The target is a bacterial polyketide cyclase/dehydrase, or possibly one domain of it.

Target sequence: MAKVTISSVIDAPVEKVWARIRDFNGLPGWHPRMVESHIEDGNDAGTIGCVRNFQLASGARIREKLLDFSDDNFLISYSILETPQPLTNHKATLQLRRVTDGDRTYAEWTANFDAAPEEADKLAEGMGANVFQGGFNALKSHFAGQS

Starting minibinder: GLTKKEAVARVKEFDRENKEKYGVELNLGAAEQLNPEMLAYAITAYAYKVIKKAKTESEKKSIREFFLEILRELAEKYPDIDFDIEAVEKLLNQ

Predicted starting complex, target first:
Amino acid sequence: MAKVTISSVIDAPVEKVWARIRDFNGLPGWHPRMVESHIEDGNDAGTIGCVRNFQLASGARIREKLLDFSDDNFLISYSILETPQPLTNHKATLQLRRVTDGDRTYAEWTANFDAAPEEADKLAEGMGANVFQGGFNALKSHFAGQS
Amino acid sequence: GLTKKEAVARVKEFDRENKEKYGVELNLGAAEQLNPEMLAYAITAYAYKVIKKAKTESEKKSIREFFLEILRELAEKYPDIDFDIEAVEKLLNQ
């Protein structure tokens, strides 16, 4: 079992950051590697059990099931149903919390998954750097340079 | 071939000239600071979104050719990156 956790502080109020990321189908609007997304079968993106089907800039297509959602706790949890990567039993959580000092946002993105020992570290490193940190960097840039 | 800095400069110039027309936010994040692979995919994602906002096939073709040239030059400069230019060409032609 492999685990990856990336955390960051974004210089914006938690409500503003959450408003930008809370849409389960909204990855392409804020994440720099995601190009297109839809929710399968016409389901609402907030419905537990709905599946986002999205495409990366690499051309890869991934399907993910929404497991948990809370506006009160600024939390999204999901699992990968289908991916070209050699991993199984994936679960991830993206959660925000208020940093009262300066009214900023603490963000934490964690995933657990199974993979062959020779794959596990590379997959965890890539997920952390390309997806989790890459997404947080784009959020930081958005709130720092946008109005 | 283009360095990361040169590729970013080309994309930023495009954004300055076209931001109001297409309404797409350029956000490379820290990708230009990380590695050429991440930069290439961030440029691809931006290009994809701009192409989808273009109204004519001629406009889409012009935008596609502009970004594919940047991406090919970047890949030529950094030949060891895990960047599939053929898959990206297919994606941008969708």

All structures and binding effects described here are predicted by computation, and none has been measured.

Q: The starting binder is the first template, the design each mutant must beat. Its Gln94 grazes the target's Gln55. What does Gln94 to Ser do?

A: The mutant scores level with the template, which is kept. Serine makes no lasting contact, so that light touch probably contributes little.

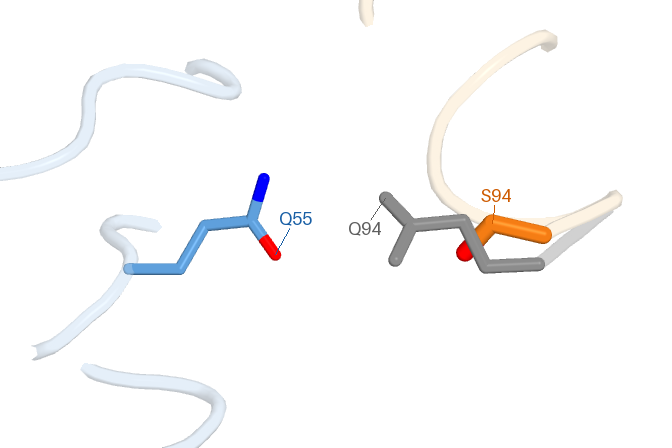
Gln94 to Ser beside the target's Gln55, with the old side chain gray, the new one orange and the target's residues blue. Here and below, any dashes link polar atoms that lie close in one sampled model; the description keeps to bonds found in a majority of the models.

Q: The binder's loop residue Gly29 lies lightly against the target's Asn137, Ala138 and Ser141. How does Gly29 to Asp fare?

A: It is computed to be unfavorable. Aspartate rests against Ser141, but the loop may need glycine's flexibility or small size.

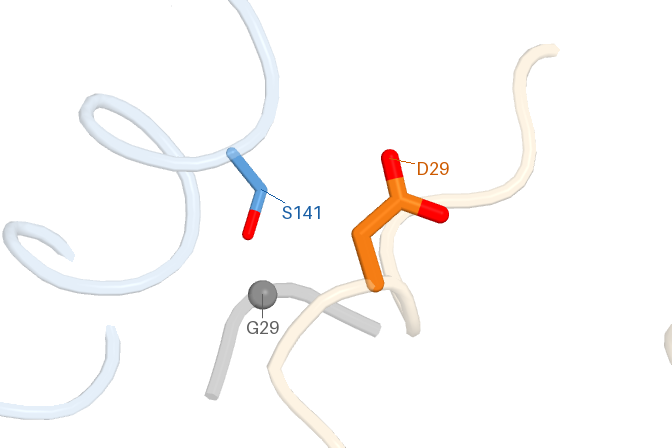
Gly29 to Asp near the target's Ser141, with the old binder laid onto the new pose.

Q: The binder's Asn27 sits against the target's Ala138 and hydrogen-bonds to its backbone, while Tyr41 lies on the target's Arg33, Ala57 and Ser58. What follows from Asn27 to Ala with Tyr41 to Phe?

A: The pair scores below the template. Phenylalanine keeps tyrosine's partners, whereas alanine only brushes Trp30, Pro32 and Ala138. The lost hydrogen bond is a likely cause, though the mutations are not tested separately.

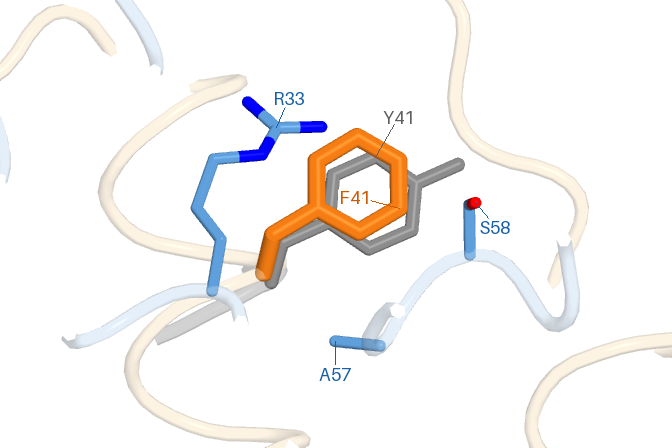
Tyr41 to Phe with the target's Arg33, Ala57 and Ser58.

Q: What about Tyr41 to Gln alone, replacing the ring that covers Arg33, Ala57 and Ser58?

A: The computed effect is neutral, and tyrosine stays. Glutamine still meets Ala57 and hydrogen-bonds to Arg33, which may offset the missing ring.

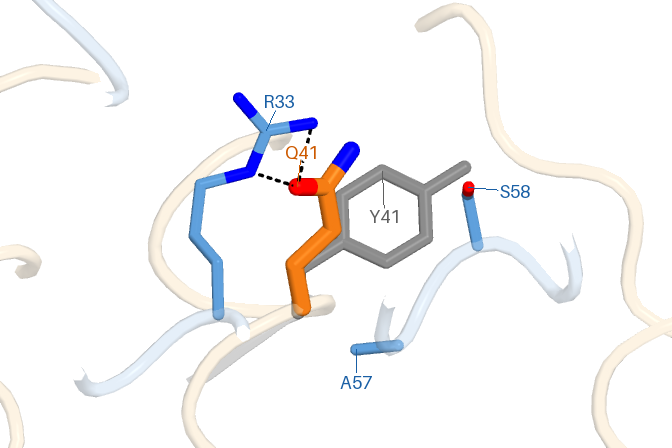
Tyr41 to Gln with the target's Arg33, Ala57 and Ser58.

Q: The binder's Ala30, in a loop, just reaches the target's Asn137. What does Ala30 to Met do?

A: This mutant scores above the template and replaces it. Methionine settles against Asn137 and Lys140 on a target helix. Its long, flexible side chain probably covers surface beyond alanine's reach, since even lysine offers a nonpolar stalk.

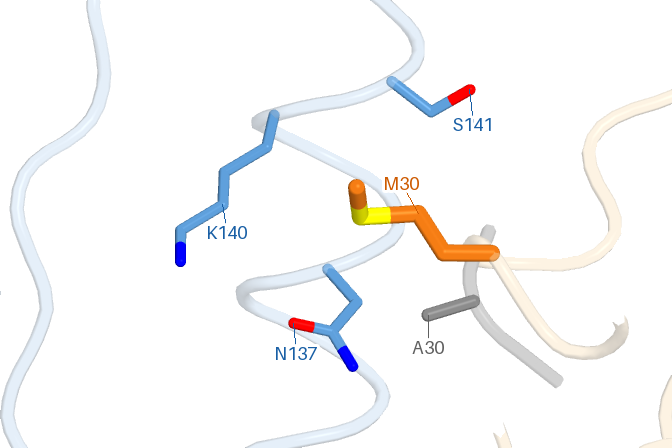
Ala30 to Met with the target's Asn137, Lys140 and Ser141.

Q: The binder's Glu20, in helix 1, has no lasting target contact, and Met38, in helix 2, skims the target's Ala129, Asn130 and Gly134. How do Glu20 to Asp and Met38 to Gln fare together?

A: They are computed to be favorable, and both enter the template. Gln38 hydrogen-bonds to Asn130, and the binder's Met30 gains a backbone hydrogen bond to Ser141. Asp20 stays off the target. Pairing two amides plausibly helps, but neither mutation can be credited alone.

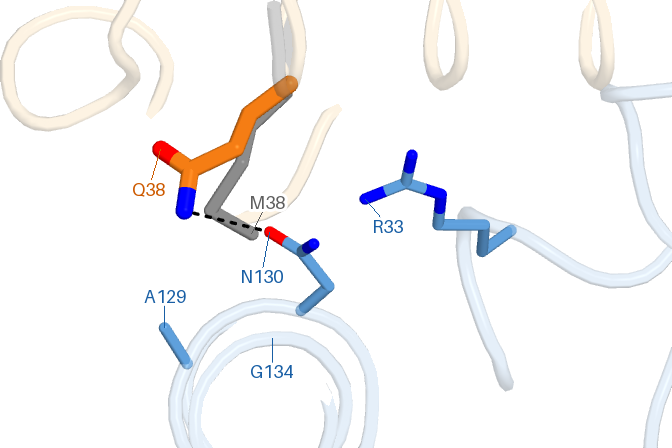
Met38 to Gln with the target's Arg33, Ala129, Asn130 and Gly134.

Q: In binder helix 2, Tyr48 rests on the target's Val35 and Glu36. Lys49 lies against the target's Pro28 and hydrogen-bonds to the backbone of Pro28 and Met34. What happens with Tyr48 to Trp and Lys49 to Leu?

A: The mutant scores far below the template, and no reliable bound arrangement is predicted. Leucine's side chain cannot donate hydrogen bonds and tryptophan may be too bulky, but either explanation is conjecture.

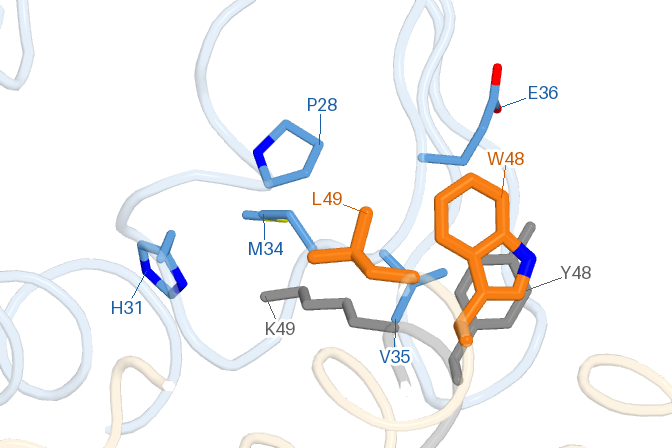
Tyr48 to Trp and Lys49 to Leu with the target's Pro28, His31, Met34, Val35 and Glu36.

Q: The binder's Met30 contacts Asn137, Lys140 and Ser141, and its Gln38 bonds to Asn130. What is the effect of Met30 to Ser with Gln38 to Ala?

A: The computed effect is unfavorable. Ser30 only grazes Ser141, and Ala38 only grazes Arg33. Both seem too short to keep the earlier contacts, though their shares of the loss are unknown.

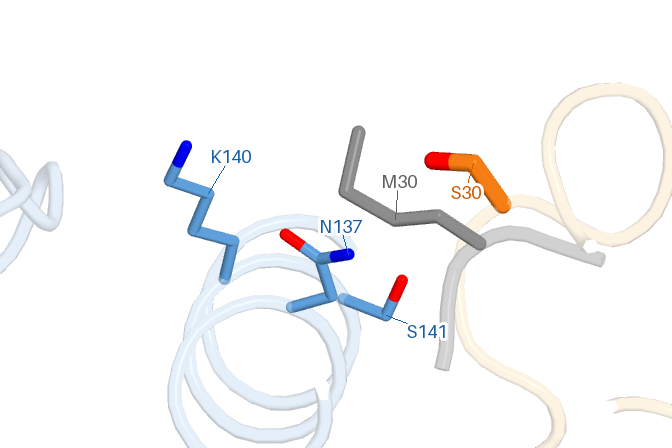
Met30 to Ser with the target's Asn137, Lys140 and Ser141.

Q: The binder's Ala45 lightly touches the target's Pro32 through Val35, plus Ala57, a helical turn from Tyr41 on Arg33, Ala57 and Ser58. How does Tyr41 to Phe with Ala45 to Val compare?

A: It scores below the template. Phe41 keeps the same partners, Val45 presses on Pro32, Arg33 and Val35, and Gln38 gains a hydrogen bond to the backbone of Ala129. However, Met30 loses Lys140 and its bond to Ser141, and Lys49 no longer rests on Pro28. Valine may wedge the binder out of position, although the missing tyrosine hydroxyl could also matter.

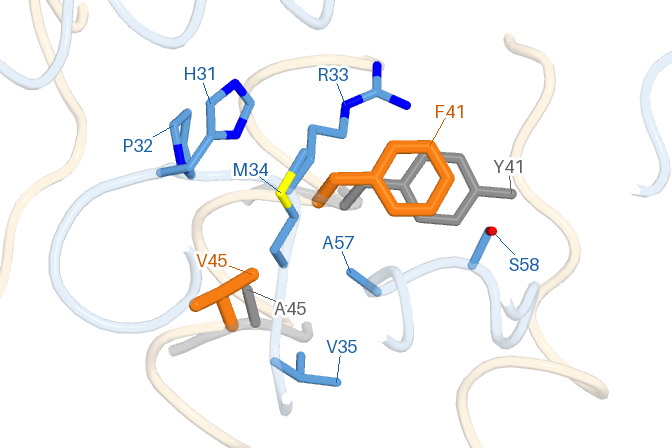
Tyr41 to Phe and Ala45 to Val with the target's His31 through Val35, Ala57 and Ser58.

Q: The binder's loop residue Gln33 brushes the target's Asn137. What does Gln33 to Met do?

A: It makes no clear computed difference, so the template stands. Methionine finds no stable partner, suggesting a peripheral position.

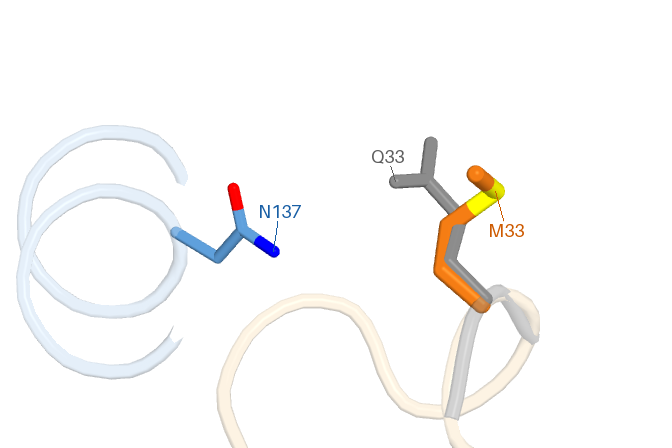
Gln33 to Met near the target's Asn137.

Q: The binder's Leu28, also in the loop, has only a glancing contact with the target's Pro32. What about Leu28 to Ile?

A: This mutation is computed to be unfavorable. Isoleucine has no lasting target contact, Asn27 trades its hydrogen bond to the Ala138 backbone for one to the Trp30 backbone, and Met30 loses its bond to Ser141. Branching next to the backbone probably reshapes the loop and displaces these neighbors.

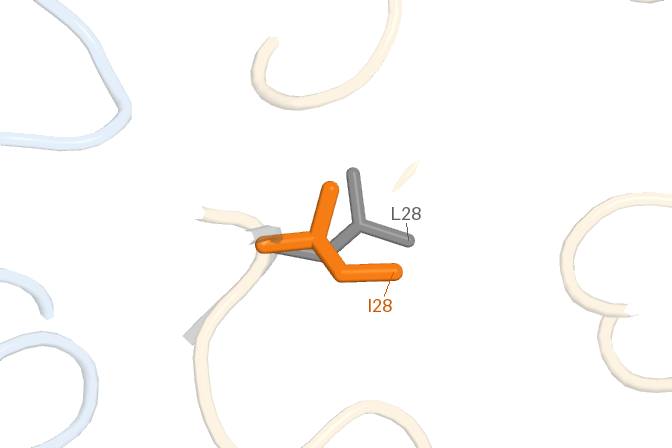
Leu28 to Ile, with no target residue near enough to be drawn.

Q: In binder helix 4, Leu91 sits against the target's Gln55 and Ala57. How does Leu91 to Ala fare?

A: It falls far below the template in the predictions. Alanine only skims Gln55, Ala57 and Gly59. Leucine's nonpolar bulk likely anchors this helix, and a methyl group cannot fill the same space.

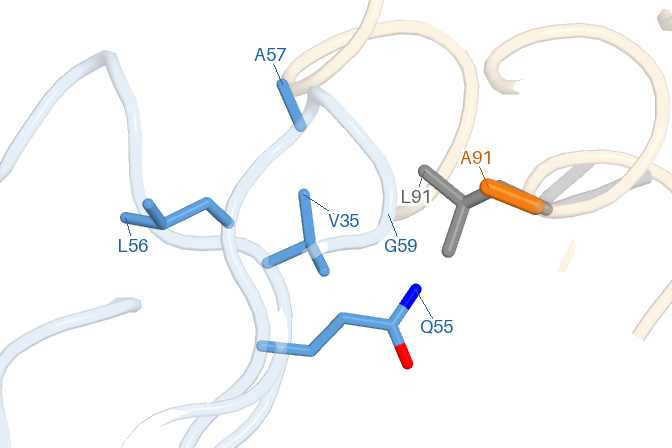
Leu91 to Ala with the target's Val35, Gln55, Leu56, Ala57 and Gly59.

Q: The binder's Tyr41 covers Arg33, Ala57 and Ser58, and its Tyr48 covers Val35 and Glu36. What follows from Tyr41 to Asn with Tyr48 to Leu?

A: The pair is computed to be strongly unfavorable, with no trustworthy placement on the target. Losing both rings may remove too much contact surface. Position 41 tolerates glutamine, which casts suspicion on position 48, but the shorter asparagine could also be responsible.

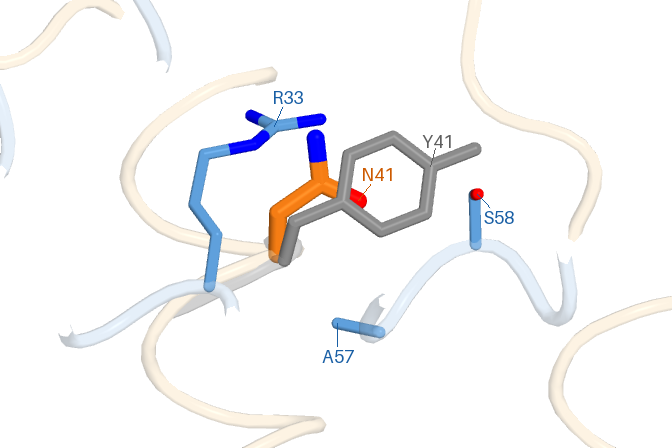
Tyr41 to Asn with the target's Arg33, Ala57 and Ser58.

Q: The binder's Lys12, in helix 1, has no lasting contact with the target. What does Lys12 to Arg do?

A: The mutant scores above the template and takes its place. Arginine grazes the target's terminal Ser147, and the binder's Leu28 gains a backbone-to-backbone hydrogen bond with that residue. Arginine's longer reach may steady the target's tail against the loop, though such a light contact is only a partial explanation.

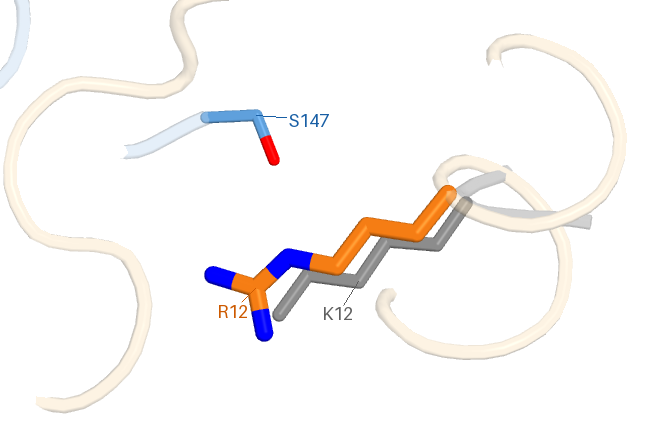
Lys12 to Arg near the target's Ser147.

Q: The binder's Asn27 still bonds to the Ala138 backbone, and Tyr41 still lies on Arg33, Ala57 and Ser58. What happens with Asn27 to Pro and Tyr41 to Glu?

A: Together they score far below the template, which is retained. Pro27 rests on Pro32, Glu41 forms a salt bridge with Arg33, and the binder's Glu25 settles against His142. Yet the Ala138 bond disappears, Leu26 and Leu28 lose Ser147, and Met30 loses Lys140. Rigid proline may distort the loop, although glutamate, which lacks tyrosine's contacts with Ala57 and Ser58, may share the blame.

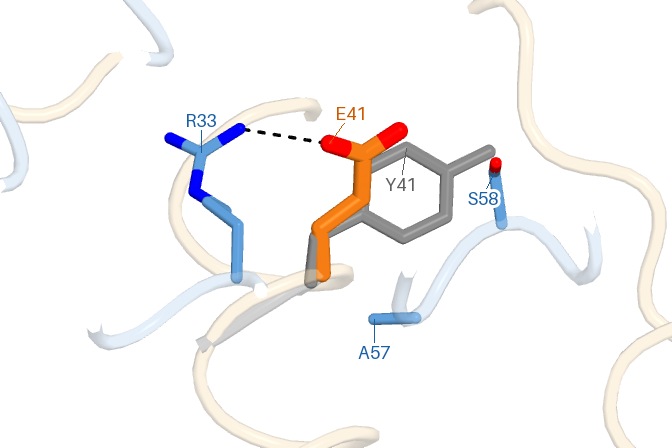
Tyr41 to Glu with the target's Arg33, Ala57 and Ser58.

The best design carries Lys12 to Arg, Glu20 to Asp, Ala30 to Met and Met38 to Gln. It scores far above the starting binder, with a confidently predicted interface.

Final sequence: GLTKKEAVARVREFDRENKDKYGVELNLGMAEQLNPEQLAYAITAYAYKVIKKAKTESEKKSIREFFLEILRELAEKYPDIDFDIEAVEKLLNQ

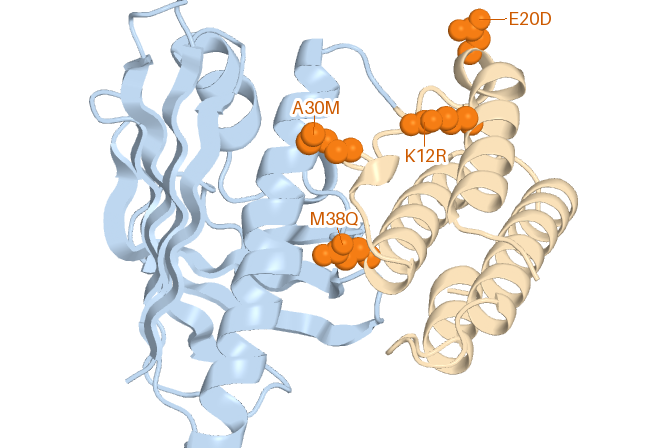
The whole final complex, with the target pale blue, the binder pale orange and side chains that differ from the start as orange spheres.

Against the target's last helix and tail, the predictions favor a binder loop that keeps its shape: Asn27 bonding to the Ala138 backbone, Gly29 and Leu28 unchanged, and a long nonpolar Met30 on Asn137 and Lys140, with Arg12 nearby at Ser147. Glu25 pairs with the target's Arg20 and His142, and Glu37 with Arg33, though neither is varied.

Along binder helix 2, they favor an amide at 38 facing Asn130, tyrosine or glutamine at 41 facing Arg33 and Ala57, a small residue at 45, Tyr48 over Val35, and Lys49 donating hydrogen bonds to the target's backbone. Support at 38, 45, 48 and 49 comes only from paired mutations. In helix 4, position 91 needs leucine-like bulk against Gln55 and Ala57, while positions 33 and 94 tolerate the substitutions tried.

The predictions argue against shrinking these anchors, placing aspartate at 29 or isoleucine at 28, and gaining one local contact at the cost of the loop's hydrogen bonds.